# Fitting an antibody to a loop-rich site on a bacterial HIT domain protein

This site on a bacterial HIT domain-containing protein posed a mixed chemical problem. Leucine, isoleucine and valine side chains lay among acidic and basic ones, mostly on loops, so a binder had to cover greasy patches while accommodating charges and exposed backbone. Every binding outcome here was computed from predicted structures, with nothing measured.

Target sequence: MSDCLFCKFVAREIVPDVVAESEHSLAFRDINPQAPTHVLVVPKRHVENAGELAKASAEELADLVLLARAAARQDGLVDGYRLVFNTGAQAGQTVFHAHLHVLGGRTMEWPPG

Starting antibody Fv: VH: QVQLVQSGAEVKKPGASVKVSCKASGYTFTDYTINWMRQAPGQGLEWMGWINPKRGDSTYADKFQGRVTFTLDTSISTAYMELSRLRSDDTAVYYCARTRSVGKKKDKEKWGQGTLVTVSS VL: DVVMTQSPLSLPVTLGQPASISCRSSQSLLIQNEYNLLHWYLQKPGQSPQLLIYLASYRAWGVPDRFSGSGSGTDFTLKISRVEAEDVGVYYCMQALQSPYTFGQGTKLEIK

Folding the sequences together gives this model.
Amino acid sequence: MSDCLFCKFVAREIVPDVVAESEHSLAFRDINPQAPTHVLVVPKRHVENAGELAKASAEELADLVLLARAAARQDGLVDGYRLVFNTGAQAGQTVFHAHLHVLGGRTMEWPPG
Amino acid sequence: QVQLVQSGAEVKKPGASVKVSCKASGYTFTDYTINWMRQAPGQGLEWMGWINPKRGDSTYADKFQGRVTFTLDTSISTAYMELSRLRSDDTAVYYCARTRSVGKKKDKEKWGQGTLVTVSS
Amino acid sequence: DVVMTQSPLSLPVTLGQPASISCRSSQSLLIQNEYNLLHWYLQKPGQSPQLLIYLASYRAWGVPDRFSGSGSGTDFTLKISRVEAEDVGVYYCMQALQSPYTFGQGTKLEIK
């Protein structure tokens, strides 16, 4: 909670570049973007990953994905975008608060990883 | 364009309370946390706490817990700090400050002009 | 409480010369291996403090590029590549990792 970067963002103790907010989720721009659109969508509940969020509440997981869609629409990503959860250190997770990457504004390459 | 304008200087006796106002303009008041600091004459800066205008929750430095209260009037974009049971060592300039977004290039942190509170018997 | 220690506390500098201010914290300010929650402020004579550098190394909007911040963990440095007359004032570092947020003692920069 107080040791979590994204909990500090949710509380506005540290103020991110907010794109959108819902009842259960907050969407903000990544400080170091890896695509023309790189938005992070986080649940307001502190859980470590998407699987734990799904276990805690299907509604909150749905809210998270719907806010990601809204963020993509706000950036005009009509031709596609990629949604990524990184789970665990081997997948590159460094902040253990579930977050959904919204990536777009360029051609997304295959393979996905 | 972001401005924080504080209320004027106050002279108080020990045991009294003081309430400092901080009127914000030039941005959406509820989007940013307000921090309160103070600076005793000739001394460094001391953080007192923050308040989130959207949620209304506050954090107070332990030193001030029980003596300080942060409140808001969102209809006029104004934050308030009340410090009770004043002592002579509470003499200081009190500041409000709006944090900046860490993700926006053209954002600024803004501090109010400061409010001198003098506590003397 | 996290103790912030600045050095030097007094810094006379010749106009046009570089300046360097050190800030040490009693514990690491690196949150989750992502960012150092360390900020630098300048308080010019008779003015409110103004933010110069946030998150140890990011220059605030409108701050000249002669100001730079570096460091990680417990040791941080603010550098001014060429001191100008308008840089006179007291410089503070501040940690925002944990409550209470704490400032260094200040470094008074003067033109000699």
């Amino acid at each position: 909670m107080s040791d979590c970067l994204f909990c500090k963002f949710v509380a506005r103790e540290i103020v991110p570049d907010v794109v959108a907010e819902s009842e259960h989720s907050l969407a903000f721009r990544d400080i170091n973007p890896q695509a023309p659109t790189h938005v992070l969508v986080v649940p307001k509940r502190h859980v470590e990953n998407a699987g734990e969020l799904a276990k805690a509440s299907a509604e909150e997981l749905a809210d998270l994905v719907l806010l990601a869609r809204a963020a993509a629409r706000q950036d005009g990503l009509v031709d596609g975008y990629r949604l990524v959860f990184n789970t665990g250190a081997q997948a590159g997770q460094t902040v253990f608060h579930a977050h959904l990457h919204v990536l777009g504004g360029r051609t997304m390459e295959w393979p996905p990883g | 364009q972001v401005q924080l304008v504080q209320s004027g200087a106050e002279v108080k006796k020990p045991g009294a309370s003081v309430k400092v106002s901080c009127k914000a303009s030039g941005y959406t008041f509820t989007d940013y946390t307000i921090n309160w600091m103070r600076q005793a004459p000739g001394q460094g800066l001391e953080w007192m706490g923050w308040i989130n205008p959207k949620r209304g929750d506050s954090t107070y430095a332990d030193k001030f817990q029980g003596r300080v209260t942060f409140t808001l009037d969102t209809s006029i974009s104004t934050a308030y700090m009340e410090l009770s049971r004043l002592r002579s060592d509470d003499t200081a300039v009190y500041y409000c400050a709006r944090t900046r977004s860490v993700g926006k290039k053209k954002d600024k942190e803004k501090w109010g002009q400061g409010t001198l509170v003098t506590v003397s018997s | 409480d996290v103790v912030m220690t600045q050095s030097p506390l007094s810094l006379p500098v010749t106009l046009g010369q570089p300046a360097s201010i050190s800030c040490r914290s009693s514990q690491s300010l690196l949150i989750q291996n992502e960012y150092n929650l360390l900020h630098w402020y300048l308080q010019k004579p008779g003015q409110s403090p103004q933010l110069l550098i946030y998150l140890a190394s990011y220059r605030a909007w409108g701050v000249p590029d002669r100001f730079s911040g570096s460091g990680s963990g417990t040791d941080f440095t603010l550098k001014i590549s060429r001191v100008e007359a308008e840089d006179v004032g007291v410089y503070y570092c501040m940690q925002a990792l944990q409550s209470p947020y704490t400032f260094g003692q200040g470094t008074k920069l003067e033109i000699k």

Numbering runs sequentially along each chain, without an antibody scheme. Each candidate was built on and compared with the template, meaning the best design up to that point.

## The heavy-chain loops, from target Ala11 to Asp17

The first candidate had serine in place of heavy-chain Lys104, and the result was a large predicted loss. This CDR-H3 lysine had rested against target Asp17, where a positive charge was plausibly welcome. With serine, the complex could not be modelled reliably, so the structural cause remained unclear. Lysine stayed.

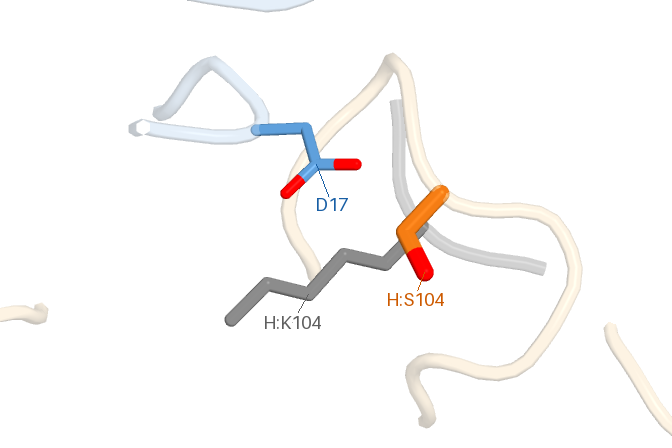
Serine in place of heavy-chain Lys104 near target Asp17, with the old side chain gray, the new one orange and the target's residues blue. These views use one predicted model apiece and draw its polar contacts as dashes; the description keeps to bonds found in a majority of the models.

Glutamate in place of heavy-chain Thr33 was predicted to bind far more weakly. The CDR-H1 threonine had hydrogen-bonded to the backbone of target Arg12, and no dependable binding arrangement emerged without it. A longer, charged side chain may have been a poor fit so close to the target backbone. The template kept threonine.

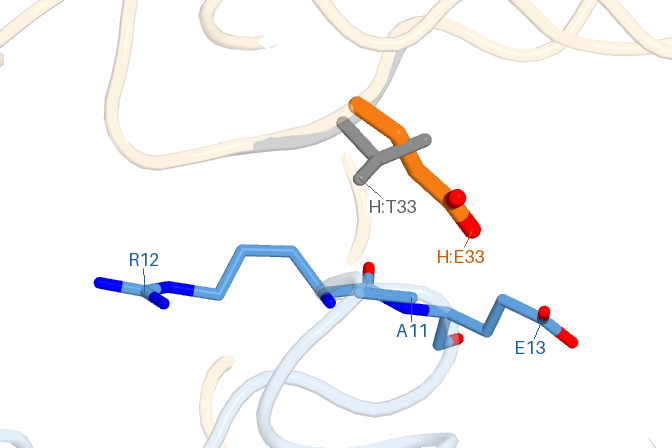
Glutamate in place of heavy-chain Thr33, with target Ala11, Arg12 and Glu13.

Tyrosine in place of heavy-chain Asn52 gave a predicted gain. In CDR-H2, the asparagine's hydrogen bond to the backbone of target Ala11 gave way to tyrosine packing against target Arg12. Heavy-chain Arg55 picked up hydrogen bonds to the backbone of target Val10 and Ala11, and heavy-chain Val102 reached target Phe9. Meanwhile, heavy-chain Ser101 lost its bond to the target Val15 backbone, and light-chain Glu34 left target Leu5. Aromatic rings sit well against arginine, so the loop probably gained packing while keeping the target backbone paired. This candidate became the template.

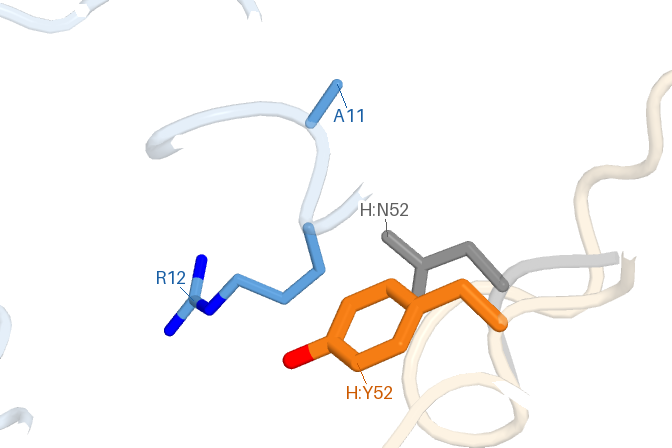
Tyrosine in place of heavy-chain Asn52, with target Ala11 and Arg12.

## Around target Glu13 and Val95

With threonine in place of light-chain Ser99, predicted binding was essentially unchanged. The CDR-L3 serine had no consistent contact with the target, and threonine only grazed target Glu13, apparently too lightly to matter. The replacement was not kept.

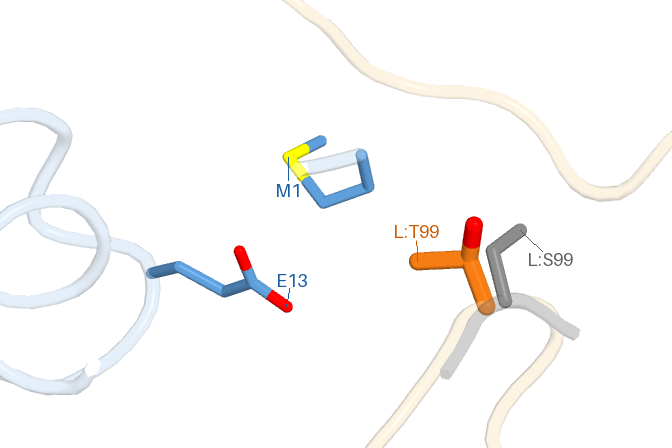
Threonine in place of light-chain Ser99, with target Met1 and Glu13.

Methionine in place of light-chain Tyr101 brought a predicted loss. Tyrosine had both packed against target Glu13 and hydrogen-bonded to it, whereas methionine hardly reached it. Heavy-chain Arg55 also lost its packing against target Ala11. Methionine has neither a flat ring nor a hydroxyl to offer a carboxylate, which likely explained the result. Tyrosine remained.

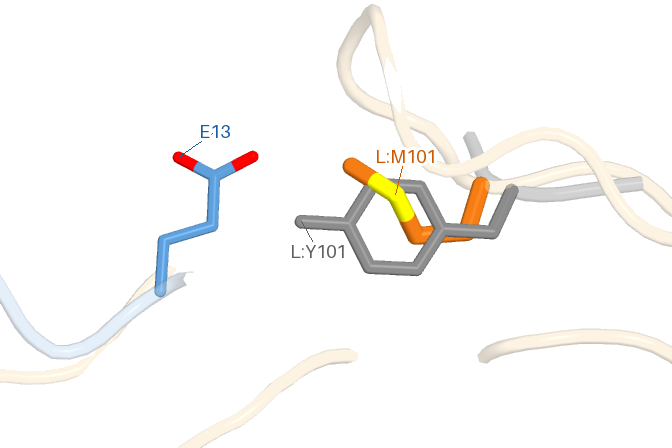
Methionine in place of light-chain Tyr101, beside target Glu13.

A candidate with arginine in place of light-chain Glu34 was predicted to bind more tightly. The CDR-L1 glutamate had hydrogen-bonded to target Thr94 and lain against target Val95, and arginine kept only the latter contact. Heavy-chain Arg55 also gave up its bond to the target Val10 backbone and its packing on target Ala11. These contacts did not explain the gain, although a positive charge may have better suited the site's acidic residues. Arginine was carried into the template.

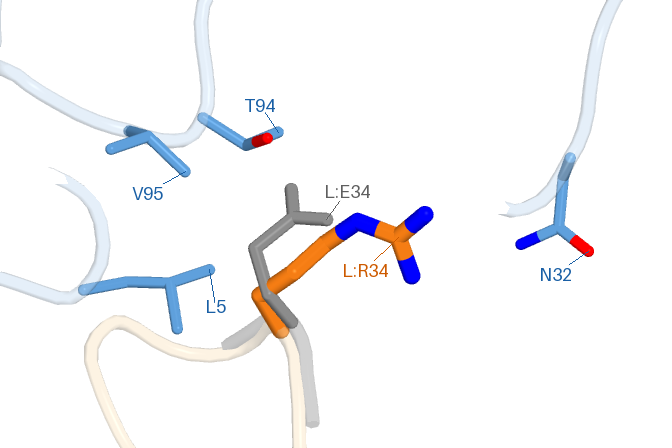
Arginine in place of light-chain Glu34, with target Leu5, Asn32, Thr94 and Val95.

Leucine in place of heavy-chain Tyr32, together with isoleucine in place of light-chain Gln32, produced a large predicted loss. Leucine met target Val15 as tyrosine had. The glutamine had touched target Cys4 and Val95 and hydrogen-bonded to the backbone of target Leu5, while isoleucine offered only packing, against Leu5 and Val95. Light-chain Arg34 also came off target Val95. The missing backbone bond was a reasonable suspect, but neither replacement was tried alone. Both were dropped.

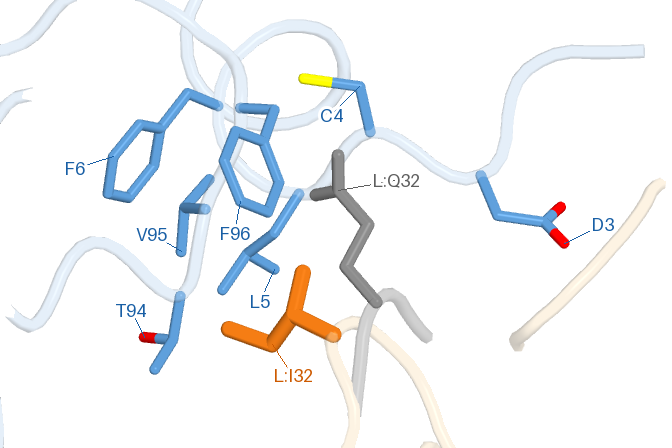
Isoleucine in place of light-chain Gln32, among target residues including Cys4, Leu5 and Val95.

Putting glutamate in place of light-chain Tyr101 weakened predicted binding. The ring contact and hydrogen bond to target Glu13 were exchanged for a negative charge beside that acid. Repulsion may have contributed, but uncharged methionine had also fared worse, so the shared cause was more likely the loss of tyrosine's contacts. The template stood.

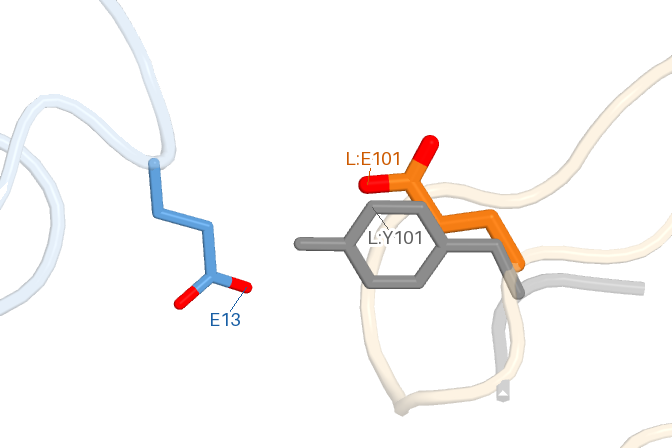
Glutamate in place of light-chain Tyr101, beside target Glu13.

## The nonpolar patch at target Ile14 and Ile31, and its surroundings

Leucine in place of heavy-chain Val102 made no clear difference to predicted binding. The CDR-H3 valine had nestled against target Phe9, Ile14 and Ile31, with a main-chain hydrogen bond to the backbone of target Val15. Leucine lost the Ile31 contact, kept the rest and added a backbone bond to target Asp17. The trade seemed to balance out, and valine stayed.

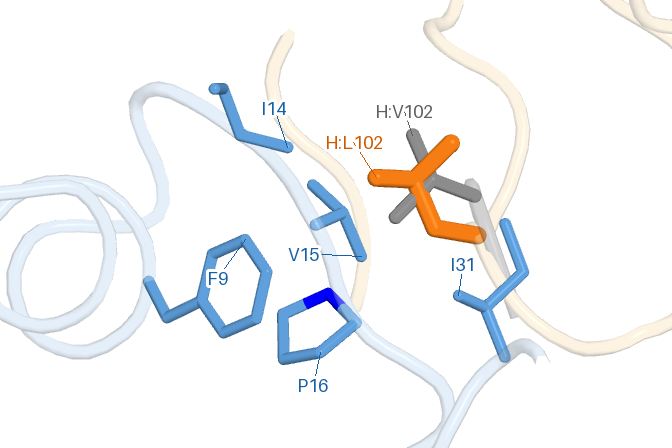
Leucine in place of heavy-chain Val102, with target Phe9, Ile14, Val15, Pro16 and Ile31.

Predicted binding held level with phenylalanine in place of light-chain Tyr58. Either ring at this CDR-L2 position lay against target Ile31, suggesting that the hydroxyl added little in this template. Tyrosine was retained.

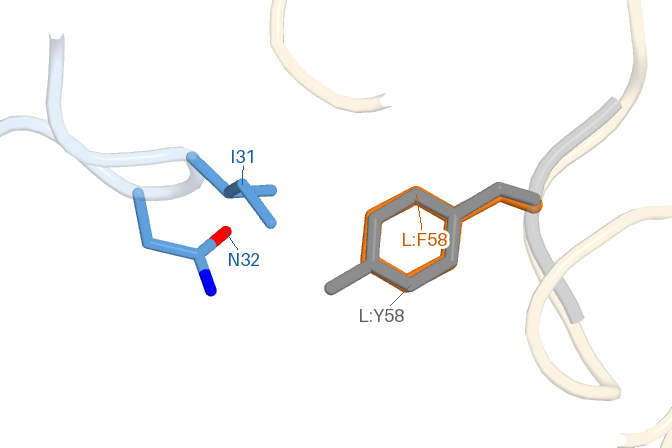
Phenylalanine in place of light-chain Tyr58, with target Ile31 and Asn32.

A candidate combining tryptophan in place of heavy-chain Val102 with alanine in place of heavy-chain Lys104 was predicted to bind more weakly. Tryptophan exchanged target Ile31 for Leu5, kept valine's other contacts and added a backbone bond to target Asp17. Light-chain Arg34 lost target Val95, and light-chain Leu37 lost target Lys8. Alanine still touched Asp17, so a short side chain there did not always disrupt the modelled complex as serine had. The bulky indole, the missing charge or both could have been responsible, and neither replacement was kept.

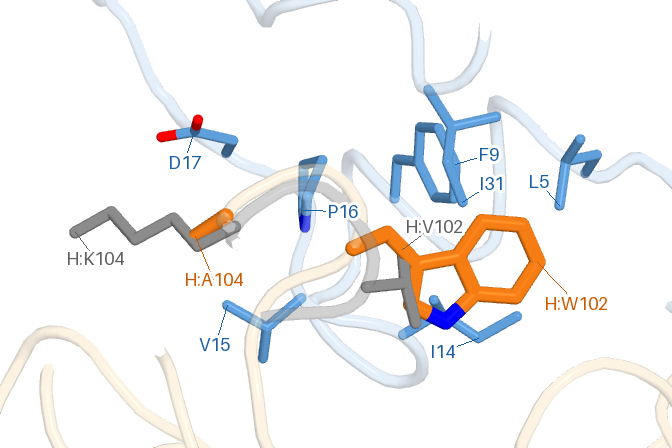
Tryptophan in place of heavy-chain Val102 and alanine in place of heavy-chain Lys104, with target residues including Leu5, Phe9, Ile14 and Asp17.

Isoleucine in place of heavy-chain Arg55, paired with arginine in place of heavy-chain Lys104, led to a predicted loss. Arg55 had hydrogen-bonded to the backbone of target Ala11, despite lying near the like charge of target Arg12, and isoleucine found no lasting contact. The new Arg104 kept the packing against target Asp17 and added a salt bridge to it, while light-chain Arg34 gained contact with target Leu5. Losing the backbone bond may have outweighed these additions, though the pairing left that uncertain. The template was unchanged.

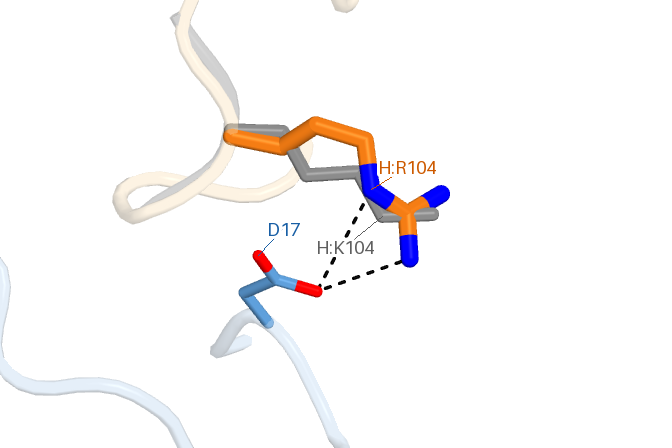
Arginine in place of heavy-chain Lys104, beside target Asp17.

Alanine in place of heavy-chain Arg100, paired with phenylalanine in place of light-chain Leu55, yielded a predicted gain. Alanine, like arginine, merely brushed target Val15. The CDR-L2 leucine had made no regular contact, whereas phenylalanine reached target Ile31. Heavy-chain Ser101 went from bonding with the backbone of target Asp17 to packing against that residue, and heavy-chain Val102 lost target Phe9. Better coverage of Ile31 was a plausible explanation, but removing the arginine could also have helped. Both replacements entered the template.

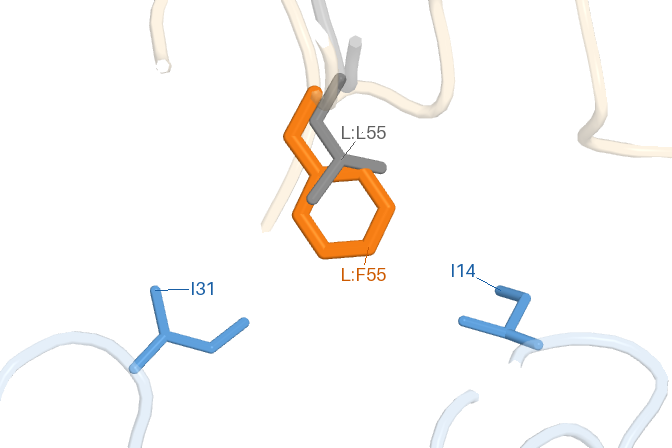
Phenylalanine in place of light-chain Leu55, with target Ile14 and Ile31.

Methionine in place of heavy-chain Ala100 left predicted binding about where it was. The longer side chain still only skimmed target Val15, as arginine and alanine had, which suggested that this position offered little direct contact. Alanine stayed.

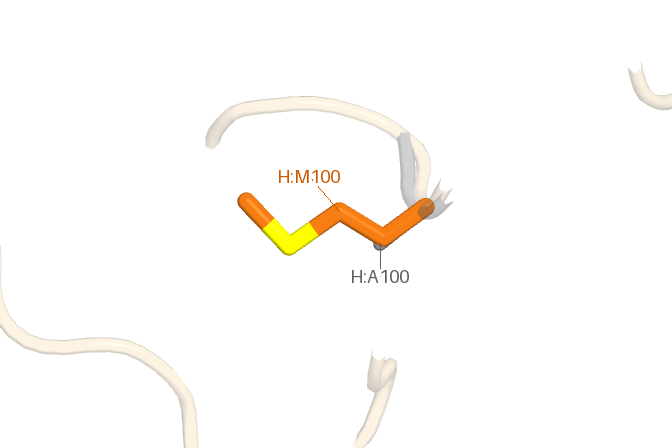
Methionine in place of heavy-chain Ala100, with no target residue near enough to be drawn.

## CDR-L1 and the target's N-terminal segment

Serine in place of light-chain Ile31 resulted in a predicted loss. The isoleucine had spanned target Asp3, Leu5 and Lys8, while serine made only a hydrogen bond to the Asp3 backbone. Light-chain Phe55 gained contact with target Ile14, but light-chain Arg34 lost a salt bridge to target Asp30 that was present in the template. A small polar group apparently could not make up for isoleucine's packing, and the replacement was discarded.

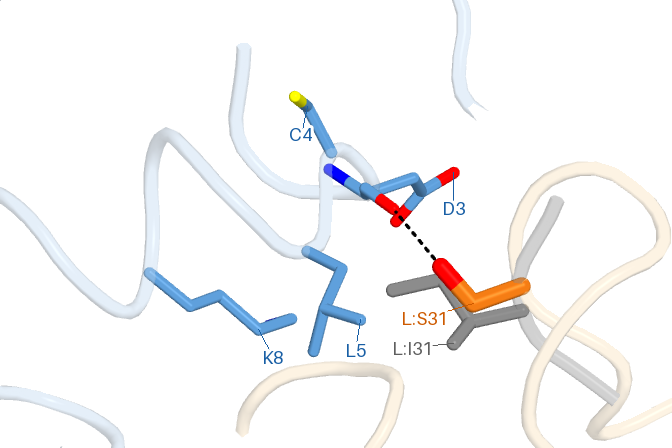
Serine in place of light-chain Ile31, with target Asp3, Cys4, Leu5 and Lys8.

## The interface as a whole

The best design carried heavy-chain Tyr52 and Ala100 with light-chain Arg34 and Phe55. It was predicted to bind far more tightly than the starting antibody, and its interface was modelled with confidence.

Final sequence: VH: QVQLVQSGAEVKKPGASVKVSCKASGYTFTDYTINWMRQAPGQGLEWMGWIYPKRGDSTYADKFQGRVTFTLDTSISTAYMELSRLRSDDTAVYYCARTASVGKKKDKEKWGQGTLVTVSS VL: DVVMTQSPLSLPVTLGQPASISCRSSQSLLIQNRYNLLHWYLQKPGQSPQLLIYFASYRAWGVPDRFSGSGSGTDFTLKISRVEAEDVGVYYCMQALQSPYTFGQGTKLEIK

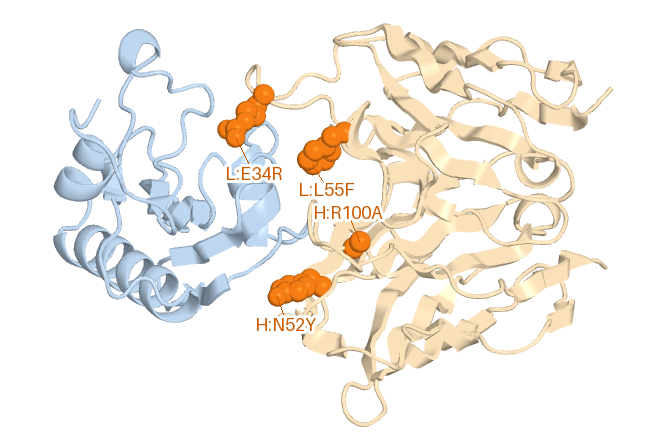
The whole final complex, with the target pale blue, the binder pale orange and the side chains that differ from the start as orange spheres.

The predictions favored nonpolar cover for the target's greasy residues: valine or leucine at heavy-chain 102 against target Ile14, aromatic rings at light-chain 58 and probably 55 against target Ile31, and isoleucine at light-chain 31 over target Leu5. Beside the target's charges, they favored heavy-chain Tyr52 at Arg12, light-chain Tyr101 at Glu13, heavy-chain Lys104 at Asp17 and light-chain Arg34 near Asp30. They also favored keeping polar partners for the target backbone, namely heavy-chain Thr33 and, less certainly, heavy-chain Arg55 and light-chain Gln32.

The choices to avoid, by these predictions, were glutamate at heavy-chain 33 or light-chain 34 and 101, methionine at light-chain 101, serine at heavy-chain 104 or light-chain 31, and possibly a ring as bulky as tryptophan's at heavy-chain 102.